Target, a DUF982 domain-containing protein from Mesorhizobium: MRSFSSPVYVRTDRLGLCYGVDHVQKAAEQLRKWSKRGPRWHKAMILCQSALEGDPIDPQIIRKAFQAAAKEADMLFPSD

Starting binder, a nanobody (VHH): QVQLQESGGGLVQAGGSLRLSCAGSGRNFEEFIFAWFRQAPGKEREFVSSILWSIGVAVYRDSVKGRFTIARDNAANAVYLQMNSLKPEDTAVYYCAAIDANTFRRYWGQGTQVTVSS

Co-folded model of the target and the binder:
């Protein structure tokens, strides 16, 4: 299992509700749904795909890239 | 159905250059990522470079930045990997991959051998 050290919380279609993304498979699934696909989305997507193909990628590197993609897409949910 | 054909591999001395090509067919690639992976004998396959077809943005493995360049050719439906300043550690079979960003379906070419002699 490729788990993040802590979840990345992303927006849902309900105001005030969020969804916690805590591993690589969930991150890849979220990235697929987003329509804003810039450079941060590209990096996050390819890291997820590489990890799912068996590349030994540190999940915390993927978490950081996913968080940047969420911010780029205006999907990052404010936490803490 | 997506089909990928790599070409351009071969034997080259350290410091030399090669250009790999990956020709795609079977559909429109507008919402695809094209990527190069490589695998040396006895090692796991590793990411080399990728390009987001729609906007032409590239990502590179750190060890190849500044030496390798990925580019697309929309008219030829192809992606190229220009490999400069080749080192013996670049020796591997290079695989082209096409990734449908909407379905996550991945398509692989058959691979092309790159051998860099010292």
């Amino acid at each position: 299992m490729r788990s993040f050290s802590s979840p990345v919380y992303v927006r849902t279609d309900r105001l005030g509700l969020c969804y916690g993304v805590d591993h690589v498979q969930k991150a890849a699934e979220q990235l697929r749904k987003w329509s804003k696909r810039g450079p941060r989305w590209h990096k996050a997507m390819i890291l997820c795909q590489s990890a799912l193909e068996g590349d030994p990628i540190d999940p915390q590197i993927i978490r950081k890239a996913f968080q940047a993609a969420a911010k780029e897409a205006d999907m990052l949910f404010p936490s803490d | 159905q997506v089909q990928l054909q790599e070409s351009g591999g071969g034997l080259v001395q350290a410091g030399g250059s090669l250009r790999l090509s990956c020709a795609g067919s079977g559909r429109n690639f507008e919402e695809f990522i094209f990527a190069w992976f490589r695998q040396a004998p006895g090692k796991e396959r590793e990411f080399v470079s990728s390009i987001l077809w729609s906007i032409g943005v590239a990502v590179y493995r750190d060890s190849v930045k500044g030496r390798f360049t990925i580019a697309r050719d929309n008219a030829a439906n192809a992606v190229y990997l220009q490999m400069n300043s080749l080192k013996p550690e670049d020796t591997a079979v290079y695989y082209c991959a096409a990734i449908d960003a909407n379905t996550f379906r991945r398509y692989w070419g058959q691979g092309t051998q790159v051998t860099v002699s010292s």

The site is largely helical. Target W41, H42, M45 and I46 form its aromatic and hydrophobic center, flanked by R32 and the R37–P39 loop and by the polar Q49, S50 and E53. All structures and outcomes here are unverified model predictions, not measurements. Numbering is sequential along each chain, edits are always in the binder, and the parent is the best design so far.

## Variant 1

I33T+A101M+T103I ranks far worse than the starting design. Binder I33 (CDR1) lies against target W41, H42 and M45, while in CDR3, A101 meets target W41 and T103 grazes target R32. Threonine offers less nonpolar surface to the center, which may matter, but the variant has no reliable pose to show this.

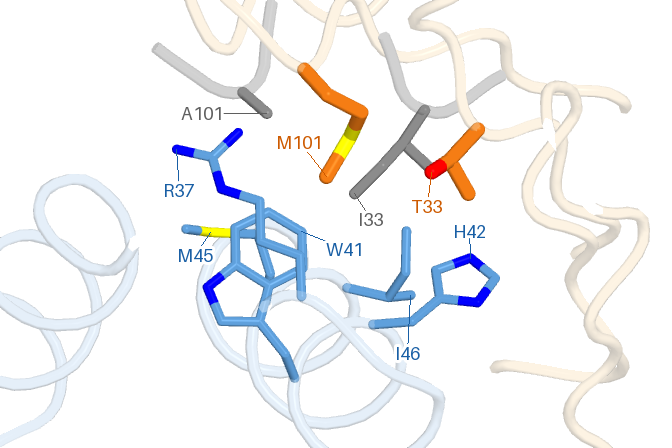
I33T and A101M near target W41, H42 and M45, with old side chains gray, new ones orange and target residues blue. The close-ups each come from a single predicted structure, whose polar contacts are dashed; the discussion ignores those that don't recur across predictions.

## Variant 2

I33T+I55Q+R106K is computed to be unfavorable. Besides I33, it replaces I55 (CDR2), which rests on target G38, and R106 (CDR3), which hydrogen-bonds to target Q49 and forms a salt bridge with E53. Lysine keeps the charge, but two nonpolar contact residues turn polar. The binder's placement becomes uncertain.

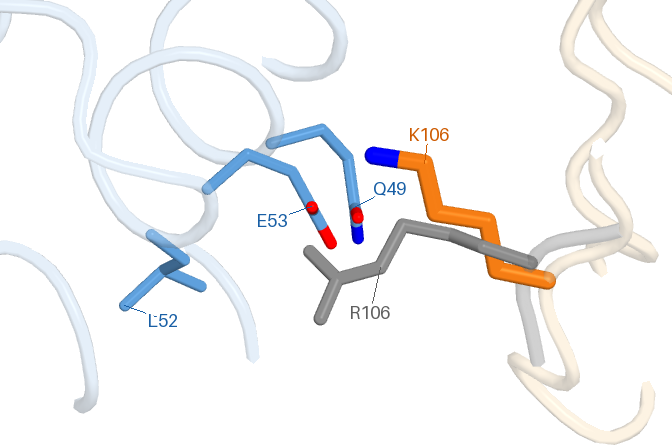
R106K near target Q49 and E53, laid onto the parent's pose.

## Variant 3

I33W+L52S+A101N gives a large predicted loss. All three parent residues, including L52 in CDR2, touch target W41. Added bulk at 33 or added polarity at 52 and 101 could disturb the fit around that ring, though no dependable complex emerges.

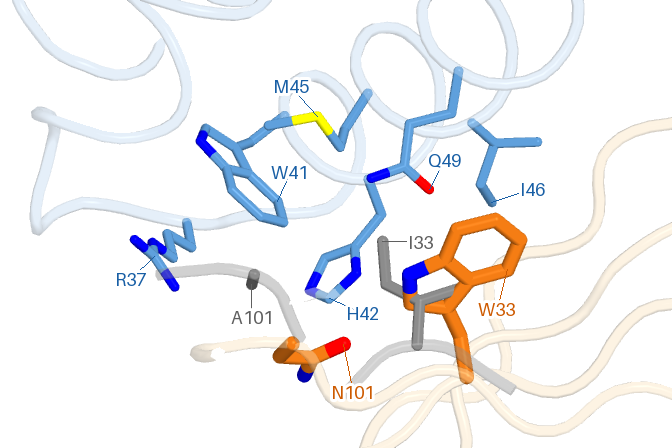
I33W and A101N near target W41, H42 and M45.

## Variant 4

N102D is expected to be a weaker binder. The CDR3 asparagine hydrogen-bonds to target R37, and aspartate might seem a natural partner for arginine. Yet the pose becomes unreliable, and the contacts do not explain why.

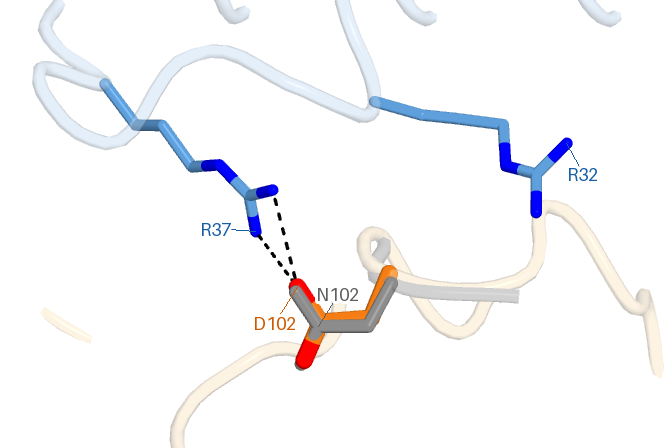
N102D near target R32 and R37.

## Variant 5

A101D ranks far worse and cannot be placed with confidence. It substitutes a carboxylate for the methyl group against target W41. Shielding that charge from water probably costs more than nearby target R37 can repay.

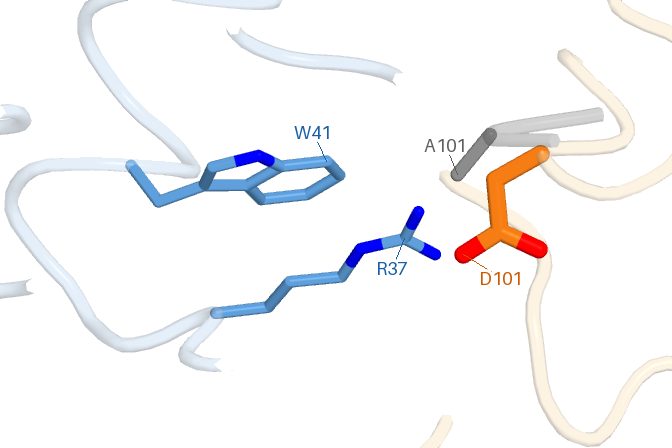
A101D near target R37 and W41, laid onto the parent's pose.

## Variant 6

I33W+A35F+F104N is computed to be strongly unfavorable, with no trustworthy pose. Large rings replace I33 and A35 in CDR1, the latter only brushing target I46. CDR3 loses the ring that covers target A28, R32 and M45. Crowding and lost hydrophobic contact are both plausible causes.

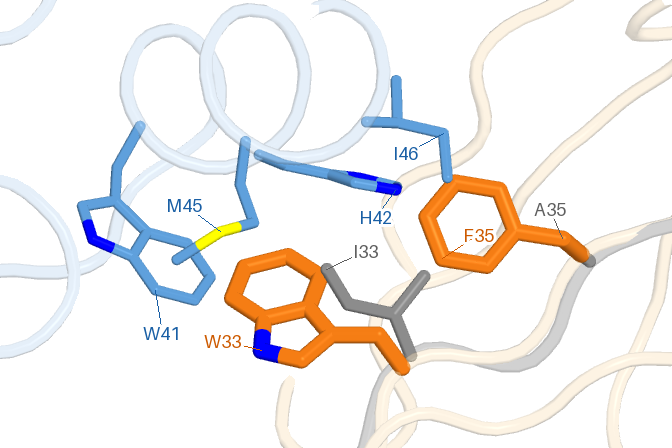
I33W and A35F near target W41, H42, M45 and I46, laid onto the parent's pose.

## Variant 7

I33L+S50Y+V57I brings a large predicted loss and an unresolved binding mode. In CDR2, S50 hydrogen-bonds to target H42 beside I46, while V57 touches target P39 and bonds to H42 through a backbone hydrogen bond. Tyrosine may not fit the serine's space, although the two milder edits could contribute.

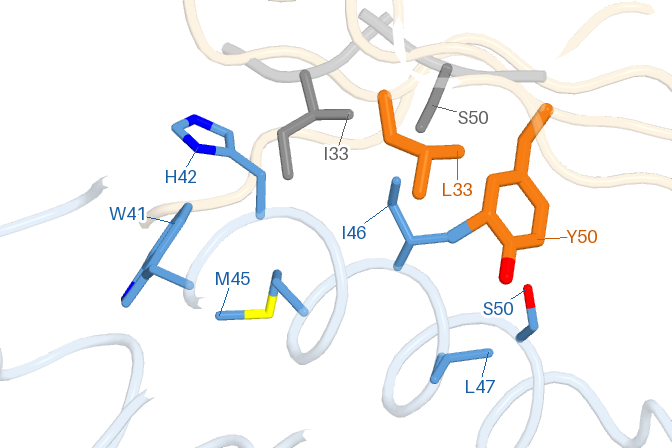
I33L and S50Y near target W41, H42, M45 and I46.

## Variant 8

A101V+R106W ranks better and becomes the parent. V101 keeps the contact with target W41 and adds a backbone hydrogen bond to R37, while binder N102 loses its bond to that arginine. W106 lies against target Q49, giving up the hydrogen bond there and the salt bridge to E53. Binder R61 gains a salt bridge with target D55, though binder E46 also nears that like charge. Larger nonpolar surfaces may outweigh the lost polar contacts, but neither edit is tested alone.

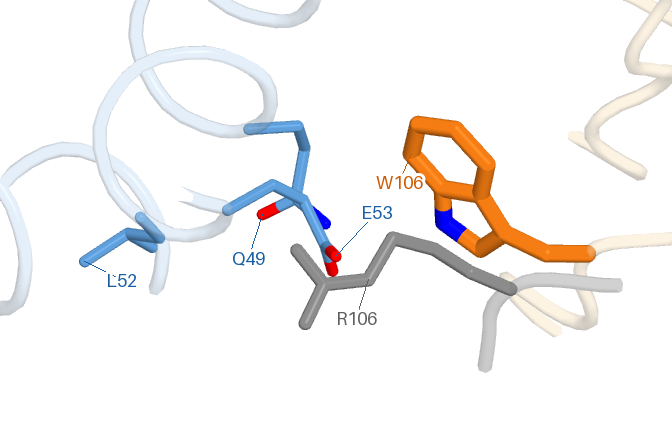
R106W near target Q49 and E53.

## Variant 9

V57I+F104L is expected to bind much more weakly. I57 preserves valine's contacts. L104 keeps target R32 and M45 and reaches A28, but loses R37 and W41, which the phenylalanine touches in this parent. The R61 salt bridge to target D55 also disappears. Loss of the ring is a plausible but unisolated cause.

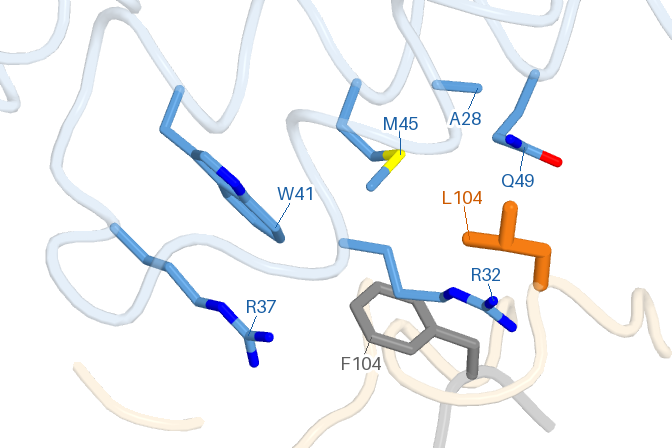
F104L near target R32, R37, W41 and M45.

## Variant 10

I99L is a predicted gain and is carried forward. In CDR3, isoleucine only skims target I46, whereas leucine settles against Q49. Binder W106 now reaches target I46, and binder E46 moves away from target D55. Shifting the side chain's branch point seems to improve the local fit, even though F104 leaves target W41.

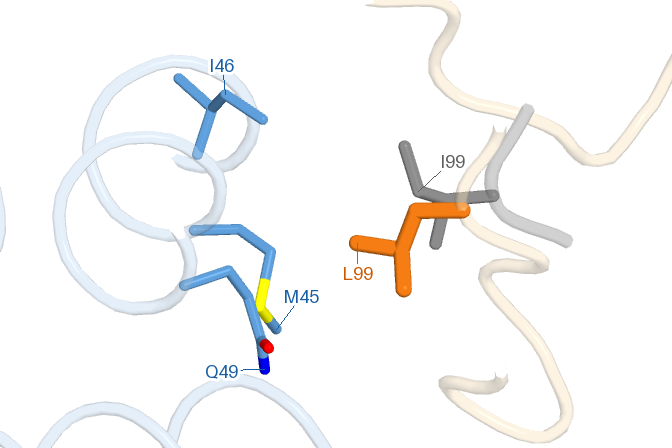
I99L near target M45, I46 and Q49.

## Variant 11

V57F ranks worse. The ring touches target P39 and H42, but the backbone hydrogen bond to H42 is gone. Binder I55, V59 and L99 lose contact with target G38, I46 and Q49, respectively, suggesting that the bulk nudges the binder out of place.

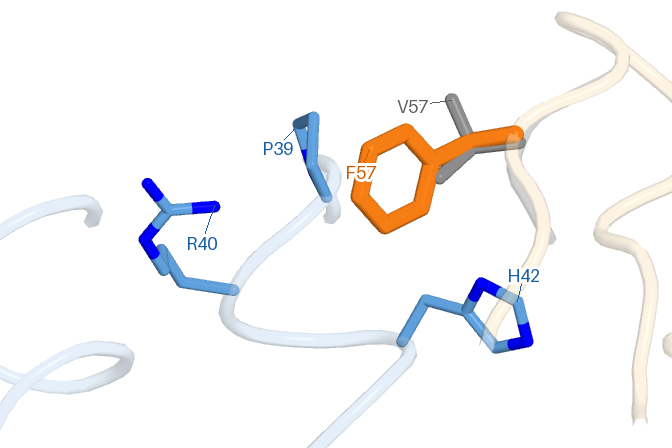
V57F near target P39 and H42.

## Variant 12

S50I+I55P+V101A is computed to be markedly unfavorable. It removes the hydroxyl that bonds to target H42, puts a rigid proline beside target G38 and P39, and shrinks the side chain on target W41. Without a credible pose, these effects cannot be separated.

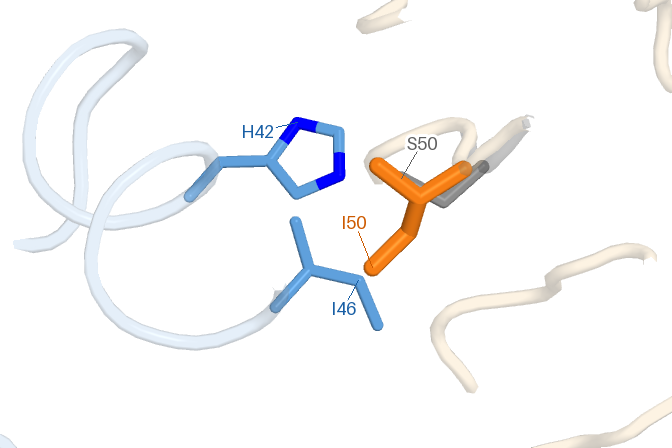
S50I near target H42 and I46, laid onto the parent's pose.

## Variant 13

S50G+I51V+L99T ranks far worse, leaving the complex poorly defined. Glycine cannot supply serine's hydrogen bond to target H42, and threonine shortens the side chain against target Q49. Binder I51 (CDR2) hardly reaches H42, so its edit seems the least likely to matter directly.

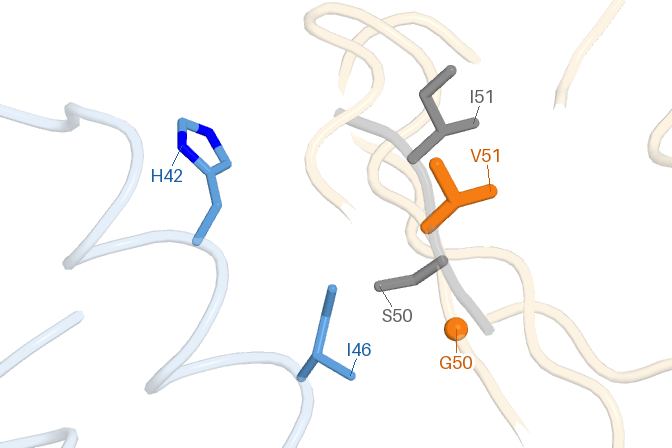
S50G and I51V near target H42 and I46.

## Variant 14

V57S+A58Q+V101Y yields a large predicted gain and is the new parent. S57 retains the contact with target P39 and the backbone bond to H42, and adds a side-chain hydrogen bond to that histidine. Q58, like the alanine before it, scarcely meets H42. Y101 gives up valine's backbone bond to target R37 but spreads across R37, W41 and M45, a good setting for an aromatic ring. Binder N102 gains a backbone hydrogen bond to target R32, while the R61 salt bridge is lost. The contacts point to positions 57 and 101, without dividing the credit.

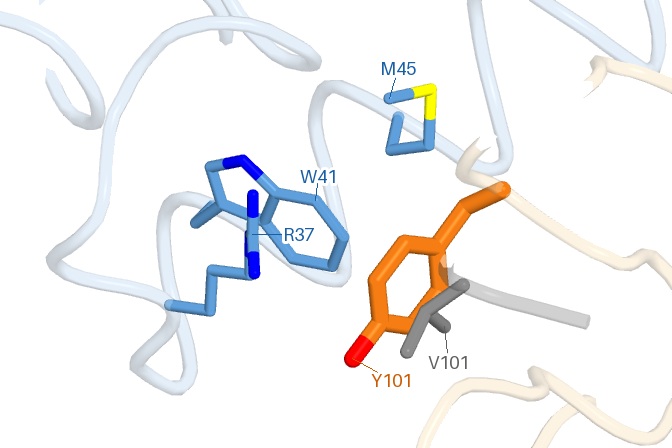
V101Y near target R37, W41 and M45.

## Variant 15

With S50T, binding is expected to be weaker. Threonine keeps serine's contacts with target H42 and I46, but binder F47 shifts from target I46 to L47 and S50, and binder E46 again approaches target D55. Even one extra methyl group appears to disturb the fit.

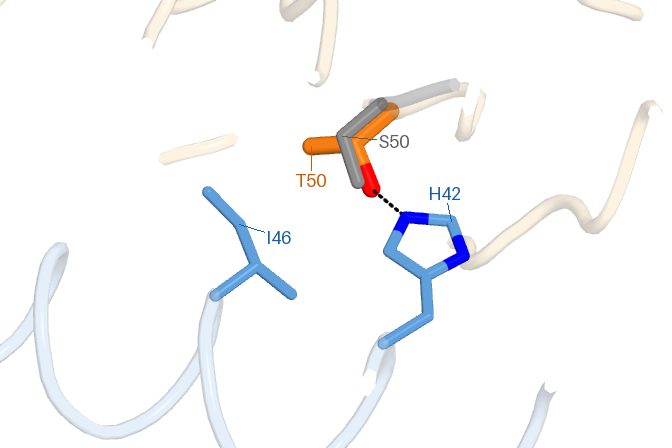
S50T near target H42 and I46.

## Variant 16

V59R+Y101W ranks far worse, and its docking is uncertain. V59 (CDR2) contacts target H42, K43 and I46, so arginine would bring positive charge near a lysine. Tryptophan may also be too large for the tyrosine's place against target R37, W41 and M45. Either could be responsible.

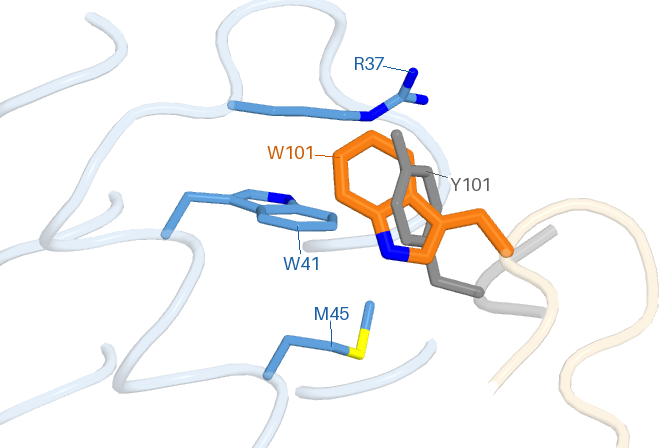
Y101W near target R37, W41 and M45, laid onto the parent's pose.

## Variant 17

F104D is a large predicted loss, with no convincing pose. The parent's ring contacts target A28, E29, R32, M45 and Q49. Aspartate removes that broad surface and would put negative charge near E29, which probably outweighs any attraction to R32.

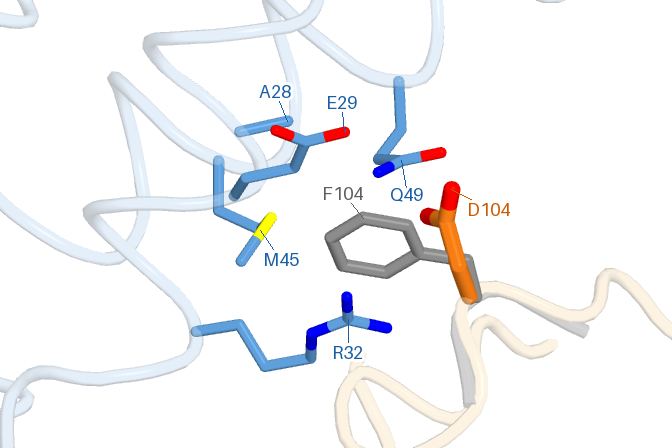
F104D near target A28, E29, R32, M45 and Q49, laid onto the parent's pose.

## Final design

The best design is variant 14, which carries V57S+A58Q+I99L+A101Y+R106W relative to the start. It ranks far better than the starting design, and its interface is predicted with confidence.

Final sequence: QVQLQESGGGLVQAGGSLRLSCAGSGRNFEEFIFAWFRQAPGKEREFVSSILWSIGSQVYRDSVKGRFTIARDNAANAVYLQMNSLKPEDTAVYYCAALDYNTFRWYWGQGTQVTVSS

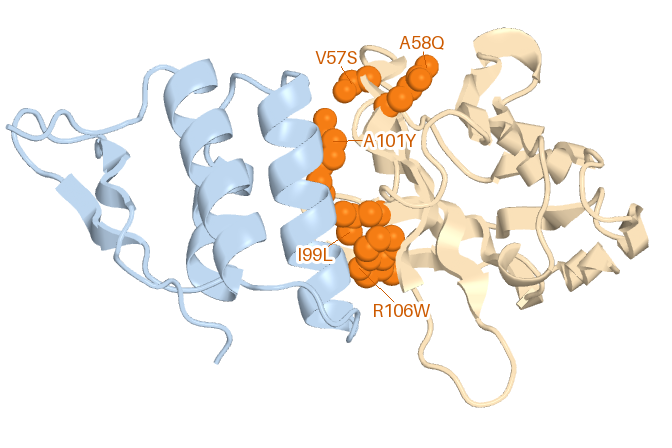
The final complex, with the target pale blue, the binder pale orange and side chains that differ from the start as orange spheres.

## What the target wants

The predictions favor nonpolar and aromatic cover over target W41, M45 and I46. Binder I33, L52 and Y101 surround target W41, F104 spans target A28, R32 and M45, and L99 and W106 meet target Q49. Of these, the preferences for leucine over isoleucine at 99 and phenylalanine over aspartate at 104 rest on single edits; the others are inferred from combinations.

At target H42, the models favor small hydrogen-bonding side chains, serine at binder 50 and 57, with V59 alongside. At the edges, binder I55 covers target G38 and P39, and framework R45 keeps its salt bridge with target E53. The predictions argue against extra bulk at binder 50 or 57, and against aspartate at 101, 102 or 104, despite the target arginines nearby.